The starting design is an antibody Fv aimed at an HTH arsR-type domain-containing protein, and it has no reliably predicted way of sitting on that target. Every structure and outcome described here is computed, not measured.

Target: MAVEPAPPSAPGHDHAAVARLLHALAEPHRLSMVHLLARSEHRVVDLTSELGLAQSTVSVHLATLRDAGLVDVRREGRSSWYRLARPEVAHILTDAERVVEATGGGSR

Starting design: VH: QVQLVQSGAEVKKPGASVKVSCKAFGYTFTYELLHWVRQAPGQGLEWVGWIQAEFGTTRYAQKFQGRVTMTRDTSISTAYMELSRLRSDDTAVYYCARFYVGSSPRDKDYWGQGTMVTVSS VL: DIQMTQSPSSVSASVGDRVTIACQASQSVEDVLNWYQQRPGKAPQLLIYKATTLESGVPSRFSGSGSGTDFTLTINSLQPEDFATYYCQQHLNTPVTFGGGTKLEIK

The two are predicted to dock like this:
Amino acid sequence: MAVEPAPPSAPGHDHAAVARLLHALAEPHRLSMVHLLARSEHRVVDLTSELGLAQSTVSVHLATLRDAGLVDVRREGRSSWYRLARPEVAHILTDAERVVEATGGGSR
Amino acid sequence: QVQLVQSGAEVKKPGASVKVSCKAFGYTFTYELLHWVRQAPGQGLEWVGWIQAEFGTTRYAQKFQGRVTMTRDTSISTAYMELSRLRSDDTAVYYCARFYVGSSPRDKDYWGQGTMVTVSS
Amino acid sequence: DIQMTQSPSSVSASVGDRVTIACQASQSVEDVLNWYQQRPGKAPQLLIYKATTLESGVPSRFSGSGSGTDFTLTINSLQPEDFATYYCQQHLNTPVTFGGGTKLEIK
């Protein structure tokens, strides 16, 4: 029984992977973190201070973003520094904002 | 350039309330905190509280809990601090501020010009 | 609450002197500590953030050191425009707290 390989999906059309990525962004605090990480690397304490959230809350959100491949972490001394895994992550946020503006969602 | 512009000086009697505004220019209120800090004449700086403008969540210093209310109107990028049951020791300059927490030049510390509130009989 | 103890409360110095100002936190604030300069009638202006990093446009005669609980602001070769009040500030925890201030007077 030969199983013919399925034809490759068109580039960029793995909907399950895209849905997991979009689910990780479907939370306003996580969008705020992506916005801040697009500006520079941050530690948990930096995000805590900027967003007014408990450290445990920030850590859970960062884990969600990291599990989705949207942020990376590096250790430097005793600190863990978070950054966007790819510059394209910031572009997703920018394009979503443009769509919201174009559809009048910000004007209501 | 980012700028925080506050409402003008106020003179109030004891027992009254005051509402100070802080309008942001050069950015829309985002997920960052906006802090309120006061300074009595000849005294140091005292933190009053913060508001997270996107969600409207607040945290107040204990001594102001029950007398201060912080609000915002995101459509005009303006935050407000209201202090009630004023007494003479509330006489101070009230600042709104965004404290720097990252290393990006766009994440700079910004302070309003201050609003003098005078409480006198 | 994290108490910030700043010393001295005032200092008189001459142009060209080296001045140091100390700030001590009642518990660790890591490096989440700012130094501000405030001139009379003006809002505070950021000099140093993350304990040691100079804000853009601040003269190199200013420097910060320390981490955890003990912090120092140093002004090398004092200039007439440095006559002001200086504050440390922690914002790791709420309430945000400031040192009591150090008034720098030119002799």
């Amino acid at each position: 029984m030969a199983v013919e390989p399925a034809p490759p999906s068109a580039p960029g059309h793995d909907h399950a992977a895209v849905a997991r990525l979009l689910h990780a962004l479907a939370e306003p605090h996580r969008l705020s973190m992506v916005h801040l990480l697009a500006r520079s690397e941050h530690r948990v304490v930096d995000l805590t201070s900027e967003l007014g959230l408990a450290q445990s809350t920030v850590s859970v959100h960062l884990a969600t973003l990291r599990d989705a491949g949207l942020v990376d972490v590096r250790r430097e001394g005793r600190s863990s520094w978070y950054r966007l895994a790819r510059p394209e992550v910031a572009h997703i946020l920018t394009d979503a904002e443009r769509v919201v503006e174009a559809t009048g969602g910000g004007s209501r | 350039q980012v700028q925080l512009v506050q409402s003008g000086a106020e003179v109030k009697k004891p027992g009254a309330s005051v509402k100070v505004s802080c309008k942001a220019f050069g950015y829309t209120f985002t997920y960052e905190l906006l802090h309120w800090v006061r300074q009595a004449p000849g005294q140091g700086l005292e933190w009053v509280g913060w508001i997270q403008a996107e969600f409207g969540t607040t945290r107040y210093a204990q001594k102001f809990q029950g007398r201060v209310t912080m609000t915002r109107d995101t459509s005009i990028s303006t935050a407000y601090m209201e202090l009630s049951r004023l007494r003479s020791d509330d006489t101070a300059v009230y600042y709104c501020a965004r404290f720097y927490v990252g290393s990006s030049p766009r994440d700079k510390d910004y302070w309003g010009q201050g609003t003098m509130v005078t409480v006198s009989s | 609450d994290i108490q910030m103890t700043q010393s001295p409360s005032s200092v008189s110095a001459s142009v060209g002197d080296r001045v140091t100002i100390a700030c001590q936190a009642s518990q660790s604030v890591e490096d989440v500590l700012n130094w501000y300069q405030q001139r009379p009638g003006k809002a505070p202006q950021l000099l140093i953030y993350k304990a040691t990093t100079l804000e853009s446009g601040v003269p190199s005669r200013f420097s910060g050191s320390g981490s955890g609980t003990d912090f120092t602001l140093t002004i090398n070769s004092l200039q007439p425009e440095d006559f002001a009040t200086y504050y440390c500030q922690q914002h790791l925890n709420t309430p945000v707290t400031f040192g009591g201030g150090t008034k720098l007077e030119i002799k």

Binder residues carry a VH or VL prefix, and numbering runs sequentially along each chain instead of following an antibody scheme. Each step makes replacements in the working design, the best one so far.

Step 1 makes VH E32Y + VH V101S, a binder predicted to be a weaker hit than the starting design. CDR-H1 trades an acid for an aromatic ring, and CDR-H3 a hydrophobic side chain for a small polar one. Neither design has a dependable pose, so contacts cannot explain the difference. Both replacements are dropped.

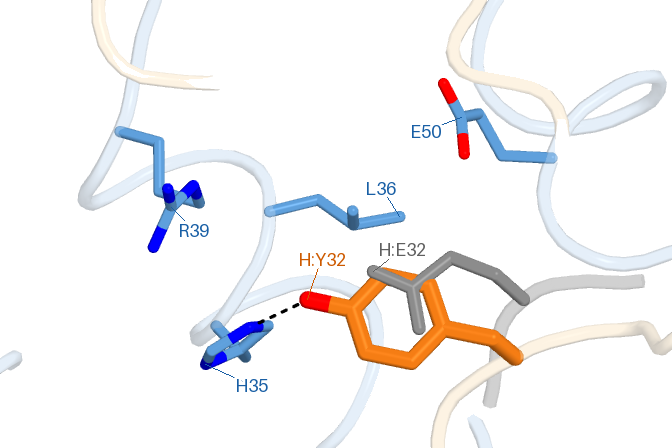
VH E32Y with target H35, L36, R39 and E50, showing the old side chain in gray, the new one in orange and target residues in blue. Here and below, any dashes link polar atoms that lie close in one sampled model; the description keeps to bonds found in a majority of the models.

For the VL V32I variant of step 2, we'd expect stronger binding than the starting design's. The Fv now takes a defined position, with this CDR-L1 isoleucine grazing target R43, V45, D46 and S49. Its extra carbon may improve the fit, though such light contact is a thin explanation. This becomes the working design.

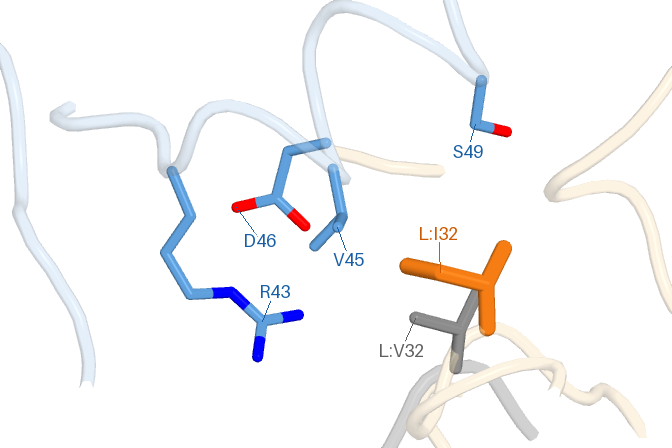
VL V32I with target R43, V45, D46 and S49.

Given VH L33W + VH S104Q in step 3, the variant is expected to fall far short of the working design. Beforehand, VH L33 in CDR-H1 rests against target L51, and VH S104 in CDR-H3 skims target S40. Afterward, the pose is uncertain. Tryptophan may be too bulky for that leucine pairing, but its effect cannot be separated from the glutamine's. Neither is kept.

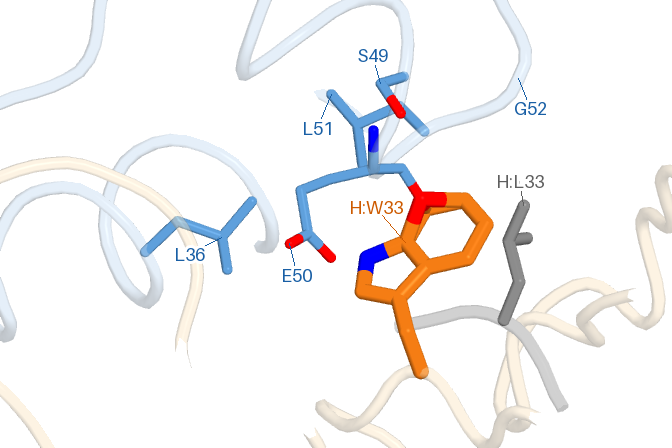
VH L33W with target L36, S49, E50, L51 and G52.

Step 4, VH A53P + VH V101S, gives a predicted hit far weaker than the working design. VH A53 in CDR-H2 has no lasting contact, whereas VH V101 lies against target D46, S49 and E50. The variant cannot be placed reliably. Serine may sacrifice that packing, or proline may distort its loop. Both are discarded.

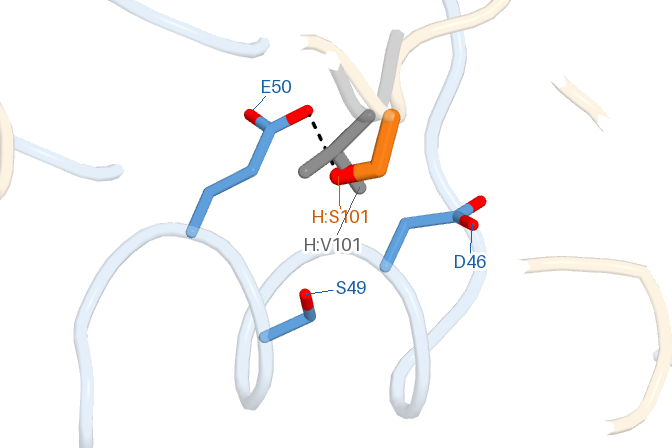
VH V101S with target D46, S49 and E50.

For VH F55I + VH S103P in step 5, we'd expect stronger binding than the working design's. In CDR-H2, isoleucine preserves phenylalanine's packing with target P28 and H29. In CDR-H3, proline settles against target S40, where serine only brushes S40 and E41.

Elsewhere, VL H91 gains a hydrogen bond to target S49, and VH Y100 takes over from VH V101 in packing against target E50. VH E32 no longer crowds that acid, although VH R106 approaches the likewise positive target R39. Proline may steady the loop, but neither replacement is tested alone. Both carry forward.

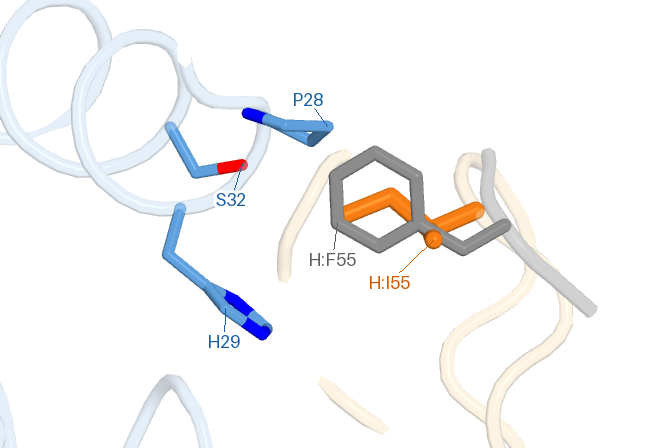
VH F55I with target P28, H29 and S32.

Given VH E32Y + VH E54F + VH Y100S + VH K108R in step 6, the variant is expected to surpass the working design. VH Y32 gives up glutamate's salt bridge to target R39, keeps contact with target L36, and adds packing and a hydrogen bond with target H35. VH F54 reaches target P28, where glutamate has no steady partner. VH S100 exchanges tyrosine's packing against target L36 and E50 for a hydrogen bond to E50. VH position 108 stays out of contact.

Nearby, VH Y31 now meets target L93 and E97, and VH V101 regains its packing with target E50. Aromatic rings seem to suit the partly hydrophobic helix around target P28 and L36, though the credit belongs to the whole set. All four are kept.

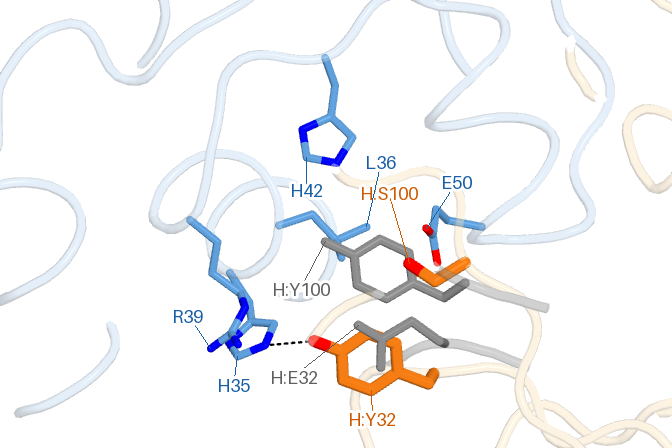
VH E32Y + VH Y100S with target H35, L36, R39, H42 and E50.

In step 7, the binder with VH G102E + VL K50Y is predicted to be a much weaker hit than the working design. VL K50 in CDR-L2 forms a salt bridge with target D46, despite lying near target R43, and VH G102 lightly meets target H42 and E50. The variant has no dependable pose. Removing the lysine's charge and putting an acid near target E50 are both plausible causes. Neither replacement stays.

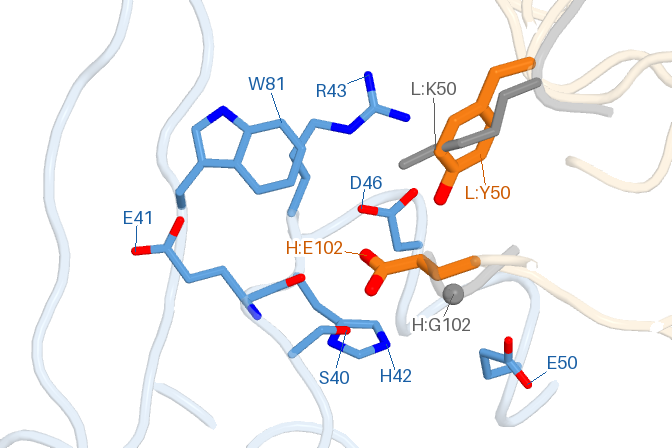
VL K50Y + VH G102E, overlaid on the earlier design's pose, with target S40, E41, H42, R43, D46, E50 and W81.

For step 8's VL E30W + VL D31F + VL K50R + VL L92Q, we'd expect far weaker binding than the working design's. Originally, VL E30 leans on target V45, VL D31 forms a salt bridge with target R43 while close to the acidic target D46, and VL L92 covers target V45 and T48. The pose now becomes uncertain. Losing a charge pair and a hydrophobic contact while adding bulk could explain this. The whole set is dropped.

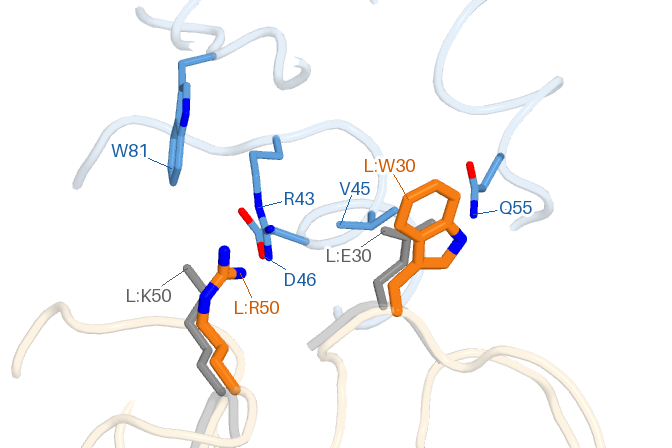
VL K50R + VL E30W, overlaid on the earlier design's pose, with target R43, V45, D46, Q55 and W81.

With VL T53N + VL T94A, step 9 is expected to outdo the working design in binding. These CDR-L2 and CDR-L3 positions have no persistent contact with the target before or after, so the contacts leave the gain unexplained. Both replacements carry forward.

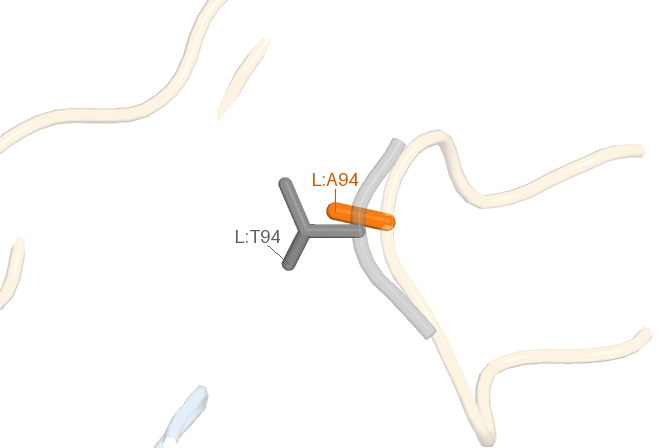
VL T94A, with no target residue near enough to draw.

Step 10 makes VH Q52F + VH D109G, a stronger predicted hit than the working design. Where the CDR-H2 glutamine merely grazes target S32, phenylalanine nestles against target P28, H29, S32 and L51. VH position 109 makes no steady contact in either form.

VH Y31 adds a backbone hydrogen bond to target S32, VH F54 reaches target L31, and VH R106 packs against target R39. In exchange, VH I55 loses its packing with target H29, as does VH V101 with target D46 and E50. The ring probably fills underused space, though glycine may contribute by reshaping CDR-H3. Both are kept.

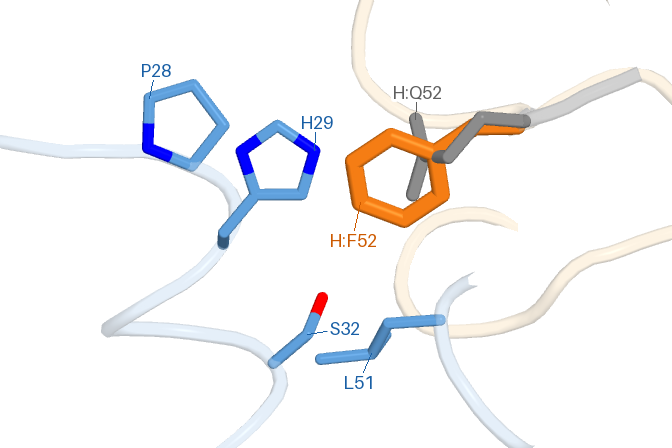
VH Q52F with target P28, H29, S32 and L51.

For VH T30Y + VL H91Q in step 11, we'd expect binding on par with the working design's. Like threonine, the tyrosine only skims target S32, now brushing target E97 too. In CDR-L3, glutamine reproduces histidine's hydrogen bonds to target S49, suggesting that either can serve. Some packing with target R39, V45 and T48 is lost elsewhere, and the working design stands.

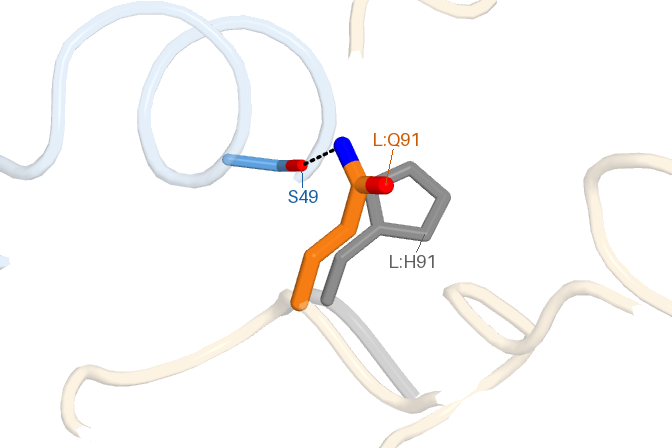
VL H91Q with target S49.

Given VH F52M + VL I32T in step 12, the variant is expected to fall well below the working design. Methionine only brushes target P28, H29 and S32 and misses L51, while threonine retains faint contact with target V45 and S49 but not R43 or D46. VL H91 loses its hydrogen bonds to target S49, and VL L92 leaves target T48. A flexible chain may substitute poorly for a flat ring, but the VL replacement could matter as much. Both are rejected.

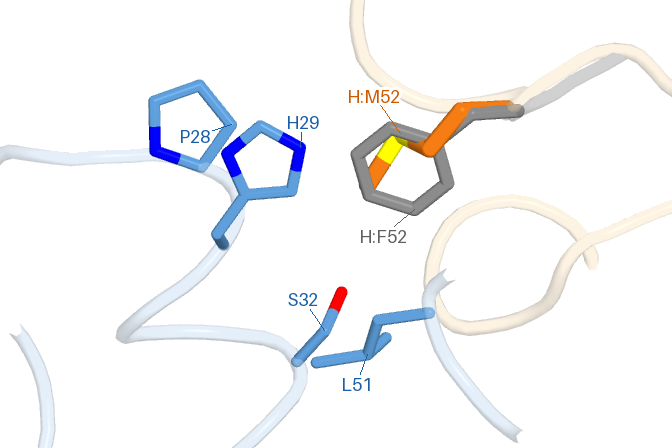
VH F52M with target P28, H29, S32 and L51.

In step 13, VH F54W + VH S100K is modelled as a far weaker hit than the working design. Tryptophan maintains the packing with target P28 and L31, but lysine loses serine's hydrogen bond to target E50 and forms no salt bridge in return. The backbone hydrogen bond from VH V101 to that acid also goes, as does VL packing with target V45. This points to lysine, perhaps too long for the site, without clearing tryptophan. Neither is retained.

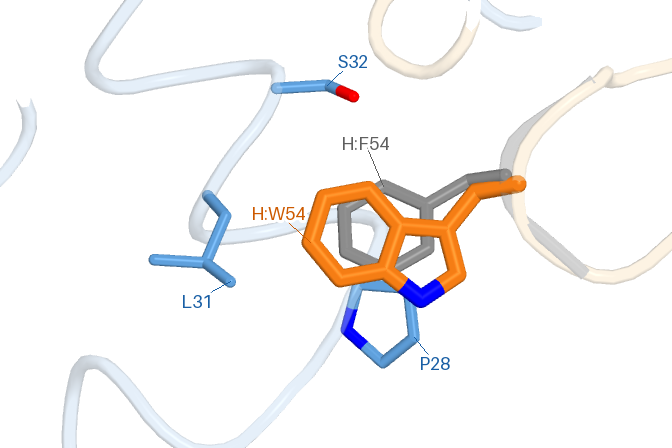
VH F54W with target P28, L31 and S32.

For step 14's VH Y31T + VH R106Q, we'd expect weaker binding than the working design's. Threonine still engages target S32 and H35 and adds L36, but lacks tyrosine's reach to target L31, L93 and E97, including the hydrogen bond to E97. VH Y32 also loses target H35. Glutamine removes the like charge beside target R39 but scarcely contacts it. The lost contacts seem to outweigh that relief, and both replacements are dropped.

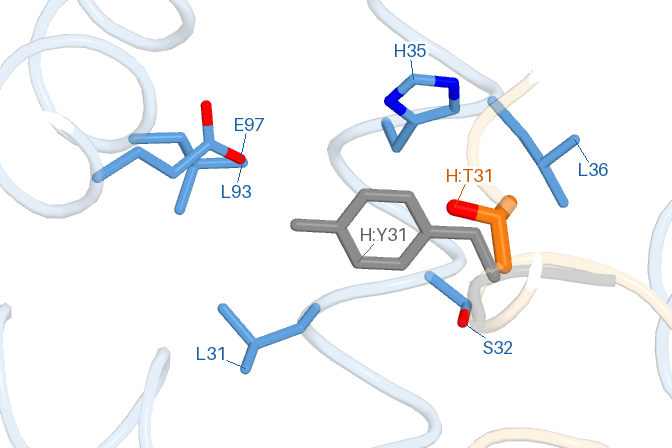
VH Y31T with target L31, S32, H35, L36, L93 and E97.

Given VH F52N + VH F54K in step 15, the variant is expected to trail the working design by a wide margin. Asparagine reduces the ring's broad packing to light touches on target H29 and L51, and lysine keeps target P28 but loses L31. VH Y31 also loses target L31 and its backbone hydrogen bond to target S32. Polar side chains appear ill suited to this largely hydrophobic patch, and neither is kept.

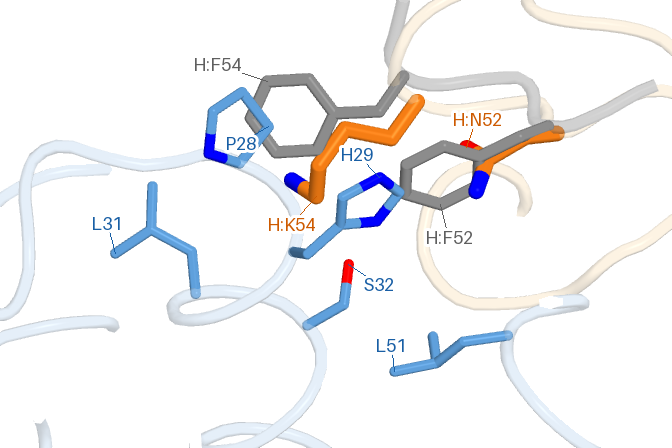
VH F52N + VH F54K with target P28, H29, L31, S32 and L51.

The best design is the one from step 10, predicted to bind far better than the start. It carries E32Y + Q52F + E54F + F55I + Y100S + S103P + K108R + D109G in VH and V32I + T53N + T94A in VL.

Final design: VH: QVQLVQSGAEVKKPGASVKVSCKAFGYTFTYYLLHWVRQAPGQGLEWVGWIFAFIGTTRYAQKFQGRVTMTRDTSISTAYMELSRLRSDDTAVYYCARFSVGPSPRDRGYWGQGTMVTVSS VL: DIQMTQSPSSVSASVGDRVTIACQASQSVEDILNWYQQRPGKAPQLLIYKATNLESGVPSRFSGSGSGTDFTLTINSLQPEDFATYYCQQHLNAPVTFGGGTKLEIK

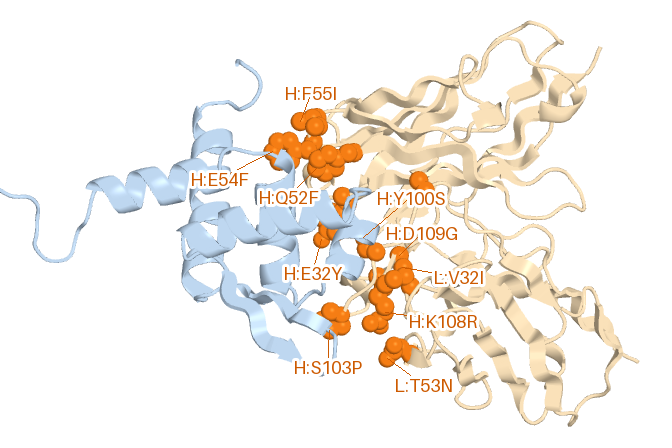
The whole final complex, with the target in pale blue, the binder in pale orange and side chains that differ from the start as orange spheres.

The predictions favor aromatic cover for the target helix spanning P28 to L36. VH F52 and VH F54 gather around target P28, supported by VH I55. VH Y31 and VH Y32 combine packing with hydrogen bonds to target E97 and H35 respectively. Around target E50 and L51, more compact side chains are favored: VH L33 for packing, and VH S100 and the VH V101 backbone for hydrogen bonds. VH P103 rests on target S40.

Charged target residues are best met by opposite charges: VH D107 for target R39, VL D31 for target R43 and VL K50 for target D46. VL position 91 suits a hydrogen-bonding partner for target S49, and VL L92 gives hydrophobic cover to target V45 and T48.

Because most replacements come in groups, the cautions are inferences. The predictions argue against polar or flexible substitutes for the CDR-H2 phenylalanines, shrinking VH Y31, enlarging VH L33, serine at VH 101, long charged side chains at VH 100 or 102, and giving up the VL salt bridges.